The starting design was a nanobody of 121 residues, modelled against an archaeal HNH endonuclease. All structures and binding outcomes described here were computed, and none was measured.

Target sequence: MSISLKQLEKAIKKSYCRESCHYKFLWDDKSLPDSAGHCRVVSLIVNDYFGGDILYSNVKGNPKWDHYWNRLDNGKEVDFTMDQFPKNVKFVKFKIISRKDVLSSKRTQKGYRILKKRLFKIL

Starting nanobody: QVQLQESGGGVVGPGGSLRLACAFSGRVSRFNLLAWFRQTPGEERDFVAAIRVDTGKISYGDFVEGRFTITRDNAKNTVNLQMNFLKPEDTADYYCAAFRFYGAIPEEEYWGQGTQVTVSS

Folding the sequences together gives this model.
């Protein structure tokens, strides 16, 4: 199936839900965008459609709080969940991370299945 | 700085109750989220309950199913977790935590040492 990045982004935005969010308290905070708590799951979905690398980093000064995004084969970086962060956020140097490592979390596996199912109904 | 100390863990039979308490040394007002997490060996920490400091809004993990209640006592600088109808699946180390979020990023986070809850069948 051929889909553009813009089409995928629009479909993902319609697919967010509480059950796909990594921590429910992020979803329950309505001052945050729906993308909050979804970076792991969204990185997997972008990888499903466009391949490339999944990139991983931490917020500078807080190594327990991760961020995941994508780099396509042409070198373009794609980050549909960056709007969850303030403009001045700083990250440490990124690493490439495998799908297996992202999916090692049961919480991520559940969120991925849920968002993917909802996305399929929209696309 | 800020220190968190959990208490109230122990051993209980299925269907029993426990009340966990988390005492803070320091100013709770600098944080915007107070929370409980739990962890079993070999698993990642799992979200149990949270209360927003600024709004009082409460969130629970899906597995709580109405059995736990988080409350806050500002005068004593404590956050408490009343746990009812306990199941063997609730056996874990329970941790309290305090966060100051900016957007979805915890600019500050503090964790307690944990208190063990064991629900024996």

Residues are numbered sequentially along each chain, without an antibody numbering scheme. The nanobody engaged the target through its framework as well as its CDR loops. Binder L33, F47, S59 and F101 gathered around the target's helical F25, while CDR3 also reached target W65 and the stretch from Q84 to V89. Salt bridges joined binder E44 and D46 to target R107, and binder D62 to target R18 and K24. Each step made one mutation in the incumbent, the best design up to that point.

## Step 1: P106H

Carrying P106H, the binder was predicted to interact more weakly than the starting design. This CDR3 proline had rested against target W65 and made a backbone hydrogen bond to target N62, whereas histidine lay against target K64 instead. Nearby, binder A104 gained a hydrogen bond to W65, but binder Y102 and I105 lost contact with target P86 and F85, respectively. Proline's rigid ring may have held the loop in a suitable shape. The mutation was discarded.

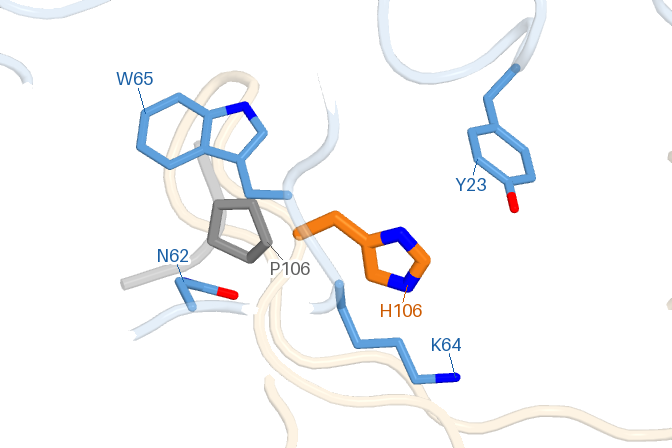
P106H near target Y23, N62, K64 and W65, with the old side chain in gray, the new one in orange and target residues in blue. These views use one predicted model apiece and draw its polar contacts as dashes; a bond that most other predictions lack is treated as absent in the text.

## Step 2: S59K

On introduction of S59K, predicted binding went down sharply. The CDR2 serine had touched target F25 and D28 and hydrogen-bonded to the latter, but with lysine the binder could not be placed reliably on the target. Although a positive charge might seem suited to an aspartate, the site probably lacked room for so long a side chain. Serine was retained.

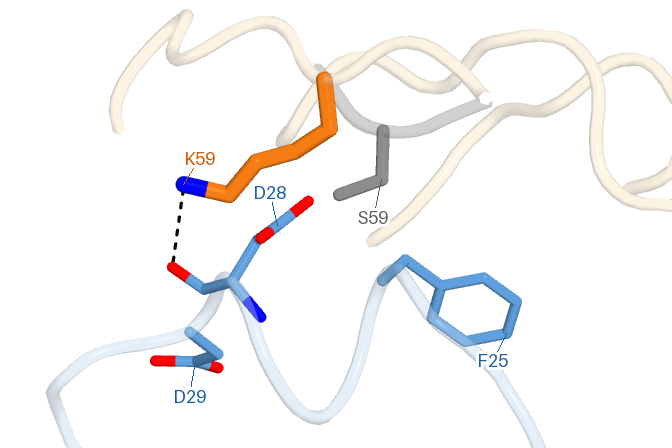
S59K with target F25, D28 and D29.

## Step 3: Y102R

With Y102R in place, predicted binding rose. Like the tyrosine, the CDR3 arginine lay against target P86, and it added a hydrogen bond to target N88. Arginine combines an aliphatic stem with a polar tip, which plausibly let it serve both partners. This design became the incumbent.

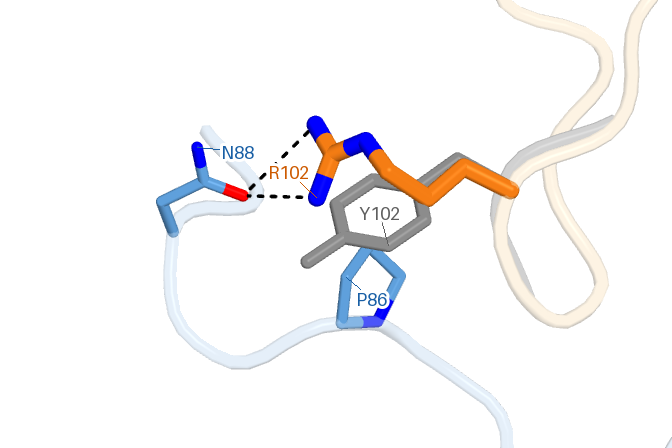
Y102R with target P86 and N88.

## Step 4: P106V

Against the target, P106V made for a worse binder in the prediction. Valine preserved the contact with target W65 but not the hydrogen bond to target N62, and the backbone bond between binder A104 and target Q84 also disappeared. Since both replacements disturbed neighbouring CDR3 contacts, proline's contribution appeared to be one of loop shape, which hydrophobicity alone could not supply. Proline stayed.

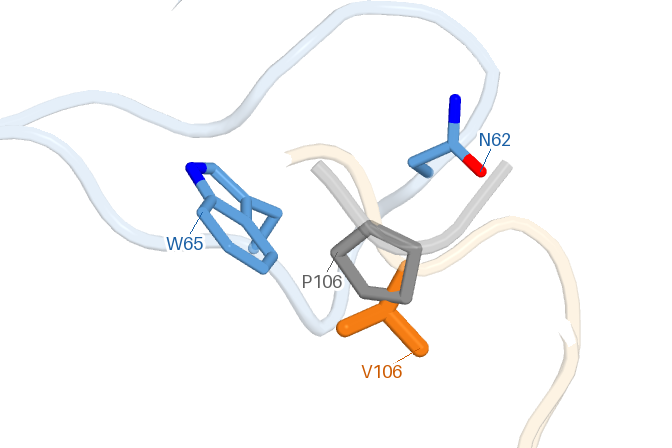
P106V with target N62 and W65.

## Step 5: R52F

The binder carrying R52F formed a stronger modelled interaction than the incumbent. The CDR2 arginine had made a salt bridge with target D29. Phenylalanine gave this up and lay against target F25, D28 and D29, while binder F37 also came into contact with F25. An exposed salt bridge often yields little because water competes for both charges, so covering the aromatic F25 was probably worth more. R52F was carried forward alongside Y102R.

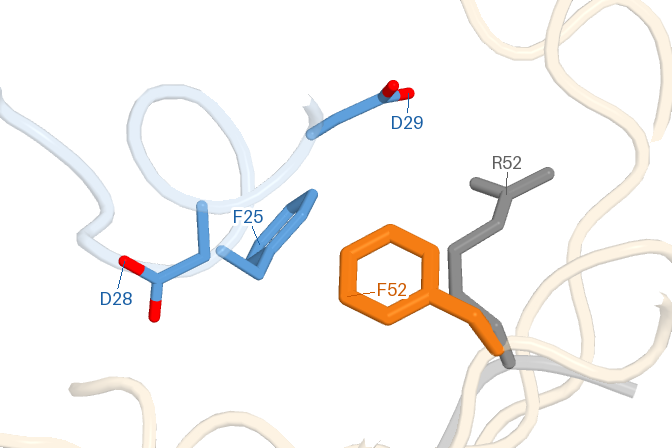
R52F with target F25, D28 and D29.

## Step 6: F101W

Computed binding went up with F101W. In CDR3, tryptophan kept the phenylalanine's contacts with target F25 and W65 and extended to target L26, suggesting that the larger ring filled this hydrophobic surface more completely. In the framework, binder E44 gained a hydrogen bond to target H22, and binder R45 exchanged an unfavourable approach to the charge of target K64 for a bond to its backbone. The gain came despite loss of the bond between binder P106 and target N62. F101W joined the incumbent.

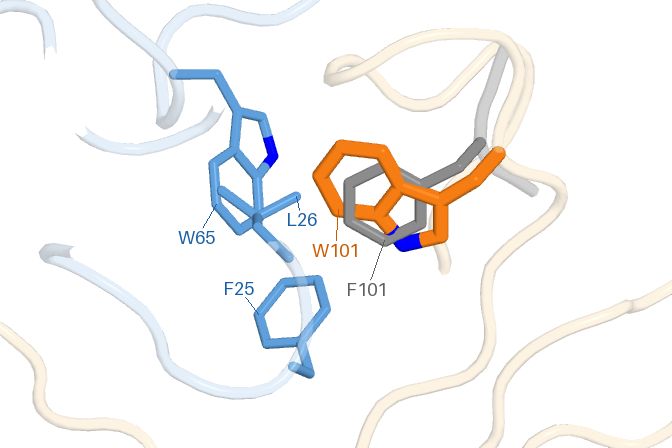
F101W with target F25, L26 and W65.

## Step 7: S59L

With S59L in place, predicted binding fell steeply, and the model yielded no trustworthy arrangement of the complex. Leucine is bulkier than serine and cannot hydrogen-bond to target D28. Either property could have been responsible, even with the hydrophobic target F25 close by. The mutation was rejected.

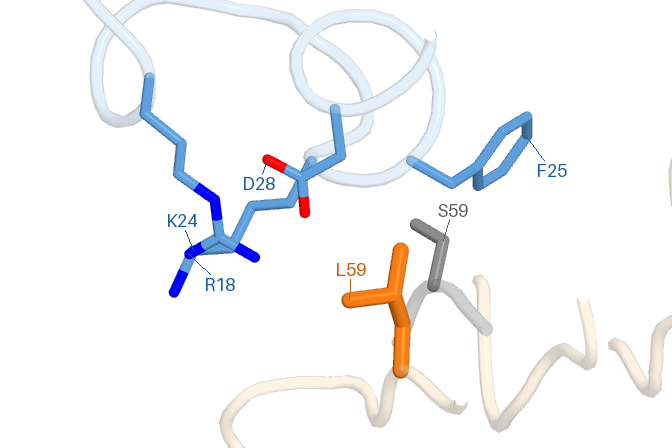
S59L with target R18, K24, F25 and D28.

## Step 8: F52L

F52L made for a far worse binder by computation. Leucine still touched target D28 and D29 but no longer reached F25, and binder A50 met that ring instead. Further away, binder E44 lost its hydrogen bonds to target H22 and S105. The shorter, branched side chain seemed a poor substitute for a flat ring, and may have let the whole binder shift. Phenylalanine was kept.

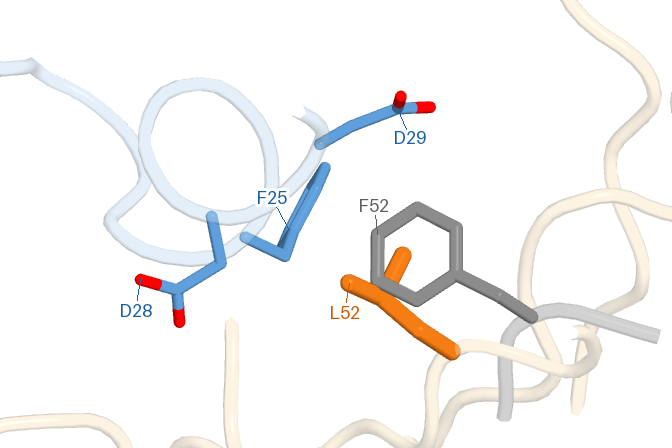
F52L with target F25, D28 and D29.

## Step 9: F52M

Carrying F52M, the binder was expected to interact more weakly than the incumbent. Methionine likewise met target D28 and D29 while missing F25, and the framework lost its hydrogen bonds to target H22 and the K64 backbone. Its flexibility may explain why it cost less than leucine, but neither aliphatic residue reproduced the ring's contact with F25. The incumbent was unchanged.

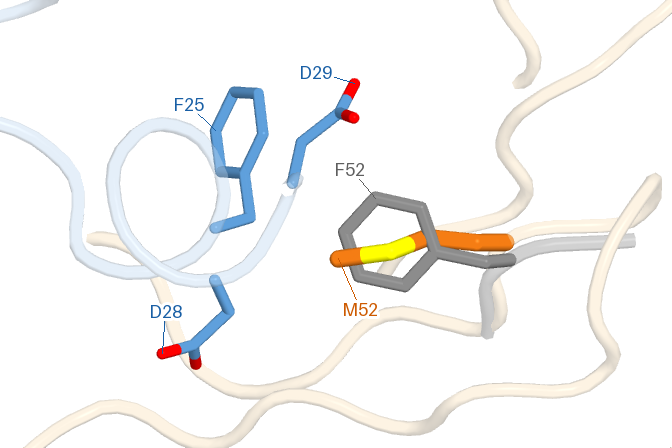
F52M with target F25, D28 and D29.

## Step 10: S59W

Predicted binding dropped a long way with S59W. In place of serine's close fit against target F25 and D28, the calculation found no dependable binding mode. Tryptophan had helped at binder position 101, also beside F25, but here its bulk most likely could not be accommodated. Serine remained.

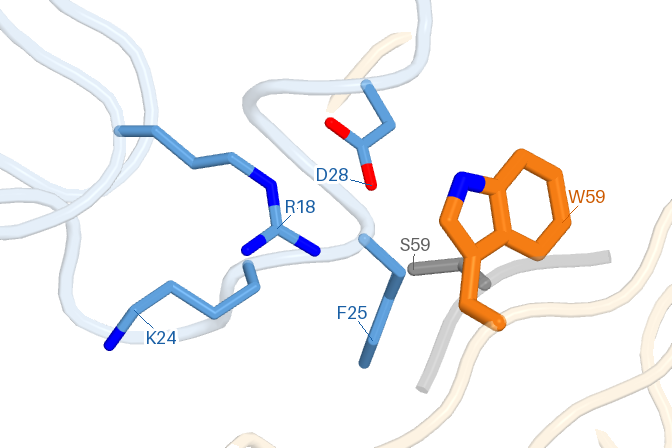
S59W with target R18, K24, F25 and D28.

## Step 11: F52Y

With F52Y in place, modelled binding stayed about level. Tyrosine retained the contacts with target F25, D28 and D29 and added a hydrogen bond to the F25 backbone. That bond may only have repaid the cost of removing water from the hydroxyl, and the result supported the ring as the important feature. The incumbent kept phenylalanine.

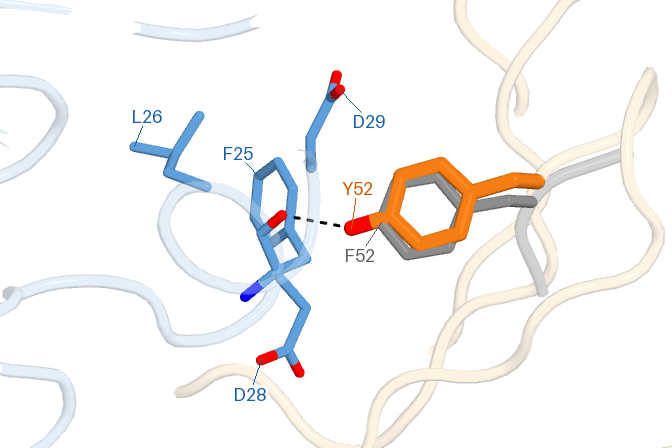
F52Y with target F25, L26, D28 and D29.

## Step 12: G103A

G103A left the binder essentially unchanged in predicted strength. The CDR3 glycine had only grazed target L32, Q84 and P86, while alanine settled against target F85 and P86. There was evidently room for a methyl group, but the added contact was perhaps too small to matter. The mutation was not adopted.

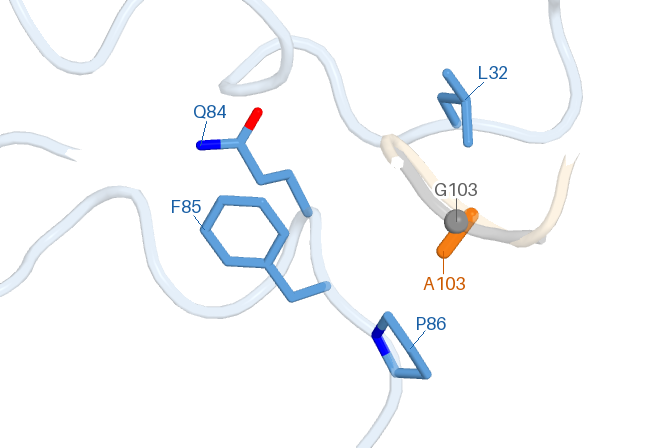
G103A with target L32, Q84, F85 and P86.

## Step 13: L33G

The binder bearing L33G had a weaker computed interaction than the incumbent. The CDR1 leucine had leaned on target F25, whereas glycine made no lasting contact, and binder W101 lost touch with target L26. The bond from binder P106 to target N62 returned without rescuing the design. Removing the side chain probably left a gap beside F25 and deprived W101 of support, and leucine was retained.

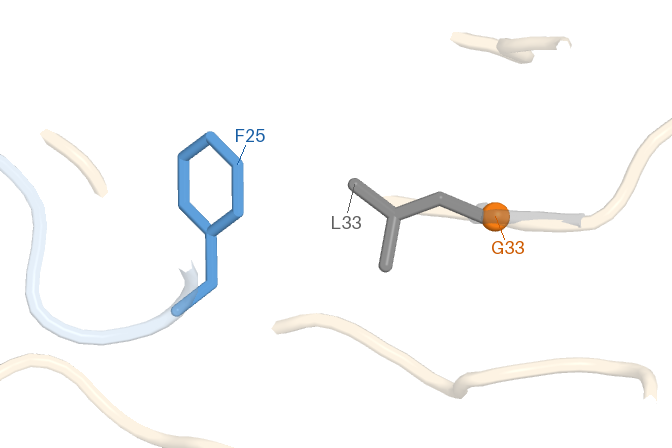
L33G with target F25.

## Step 14: L33R

Predicted binding stayed roughly where it was with L33R. Arginine traded leucine's contact with target F25 for a salt bridge to target D29, and binder K57 came to rest against target D28. Unlike glycine, it apparently replaced one useful interaction with another of similar value. The incumbent stood.

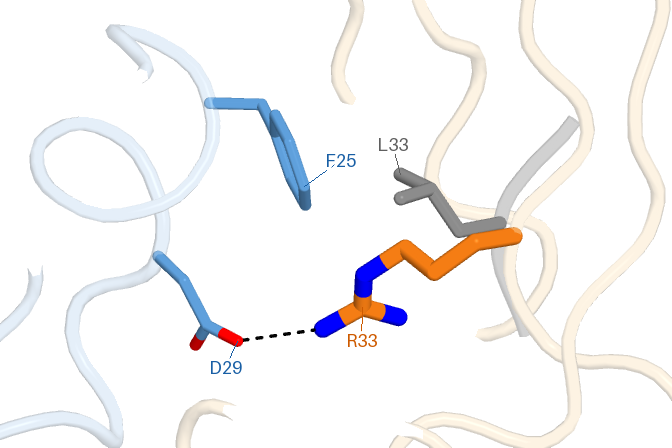
L33R with target F25 and D29.

## Step 15: S59I

With S59I in place, computed binding fell heavily. Isoleucine still touched target F25 and D28, but serine's hydrogen bond to D28 was gone. Binder F47 also lost contact with target K24, and binder E44 its bond to target H22. Together with the other substitutions here, this suggested a need for small size, a hydroxyl or both, which these variants could not distinguish. The mutation was discarded.

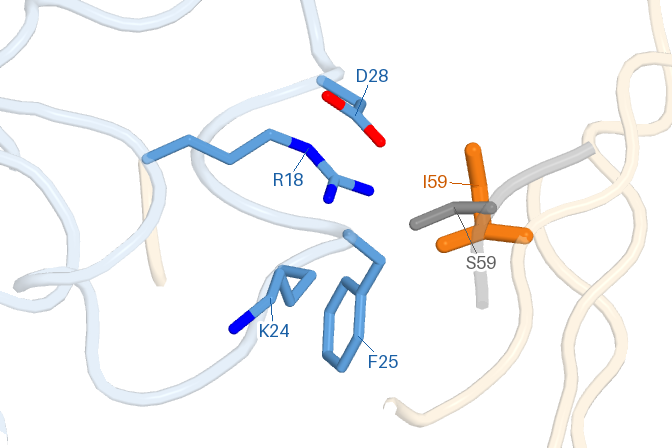
S59I with target R18, K24, F25 and D28.

## The resulting design

The best design was that of step 6, combining R52F, F101W and Y102R. It was predicted to bind far better than the starting nanobody, and its interface was modelled with confidence. R102 had no steady target contact in this final model, however, so its earlier bond to target N88 remained a tentative explanation for its benefit.

Final sequence: QVQLQESGGGVVGPGGSLRLACAFSGRVSRFNLLAWFRQTPGEERDFVAAIFVDTGKISYGDFVEGRFTITRDNAKNTVNLQMNFLKPEDTADYYCAAFRWRGAIPEEEYWGQGTQVTVSS

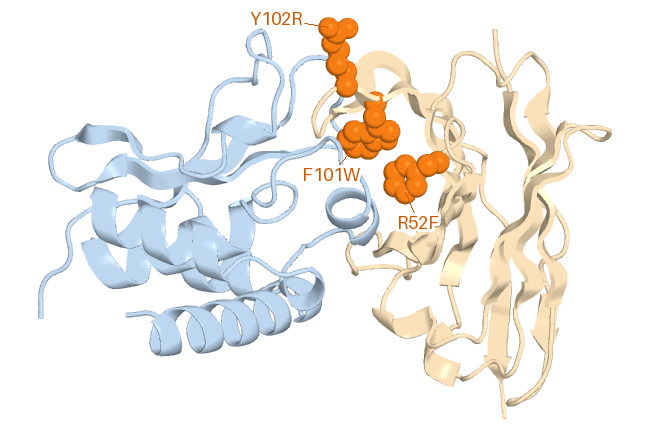
The final complex, with the target in pale blue, the binder in pale orange and the side chains that differ from the start as orange spheres.

## What the target asks of a binder

The predictions favoured close, largely aromatic packing around target F25. On the binder, this meant phenylalanine or tyrosine at 52, tryptophan at 101 to span target F25, L26 and W65, and a substantial side chain at 33, where leucine and arginine served about equally. They also favoured serine at 59 against target D28, proline at 106 beside target W65 and arginine over tyrosine at 102, while 103 accepted glycine or alanine. Binder F37, F47 and I105 supplied further hydrophobic contact, and E44, D46 and D62 paired with the target's basic residues, although none of these was varied.

The changes to avoid, by the same predictions, were bulkier residues at 59, non-aromatic residues at 52, removal of the side chain at 33, and histidine or valine in place of P106.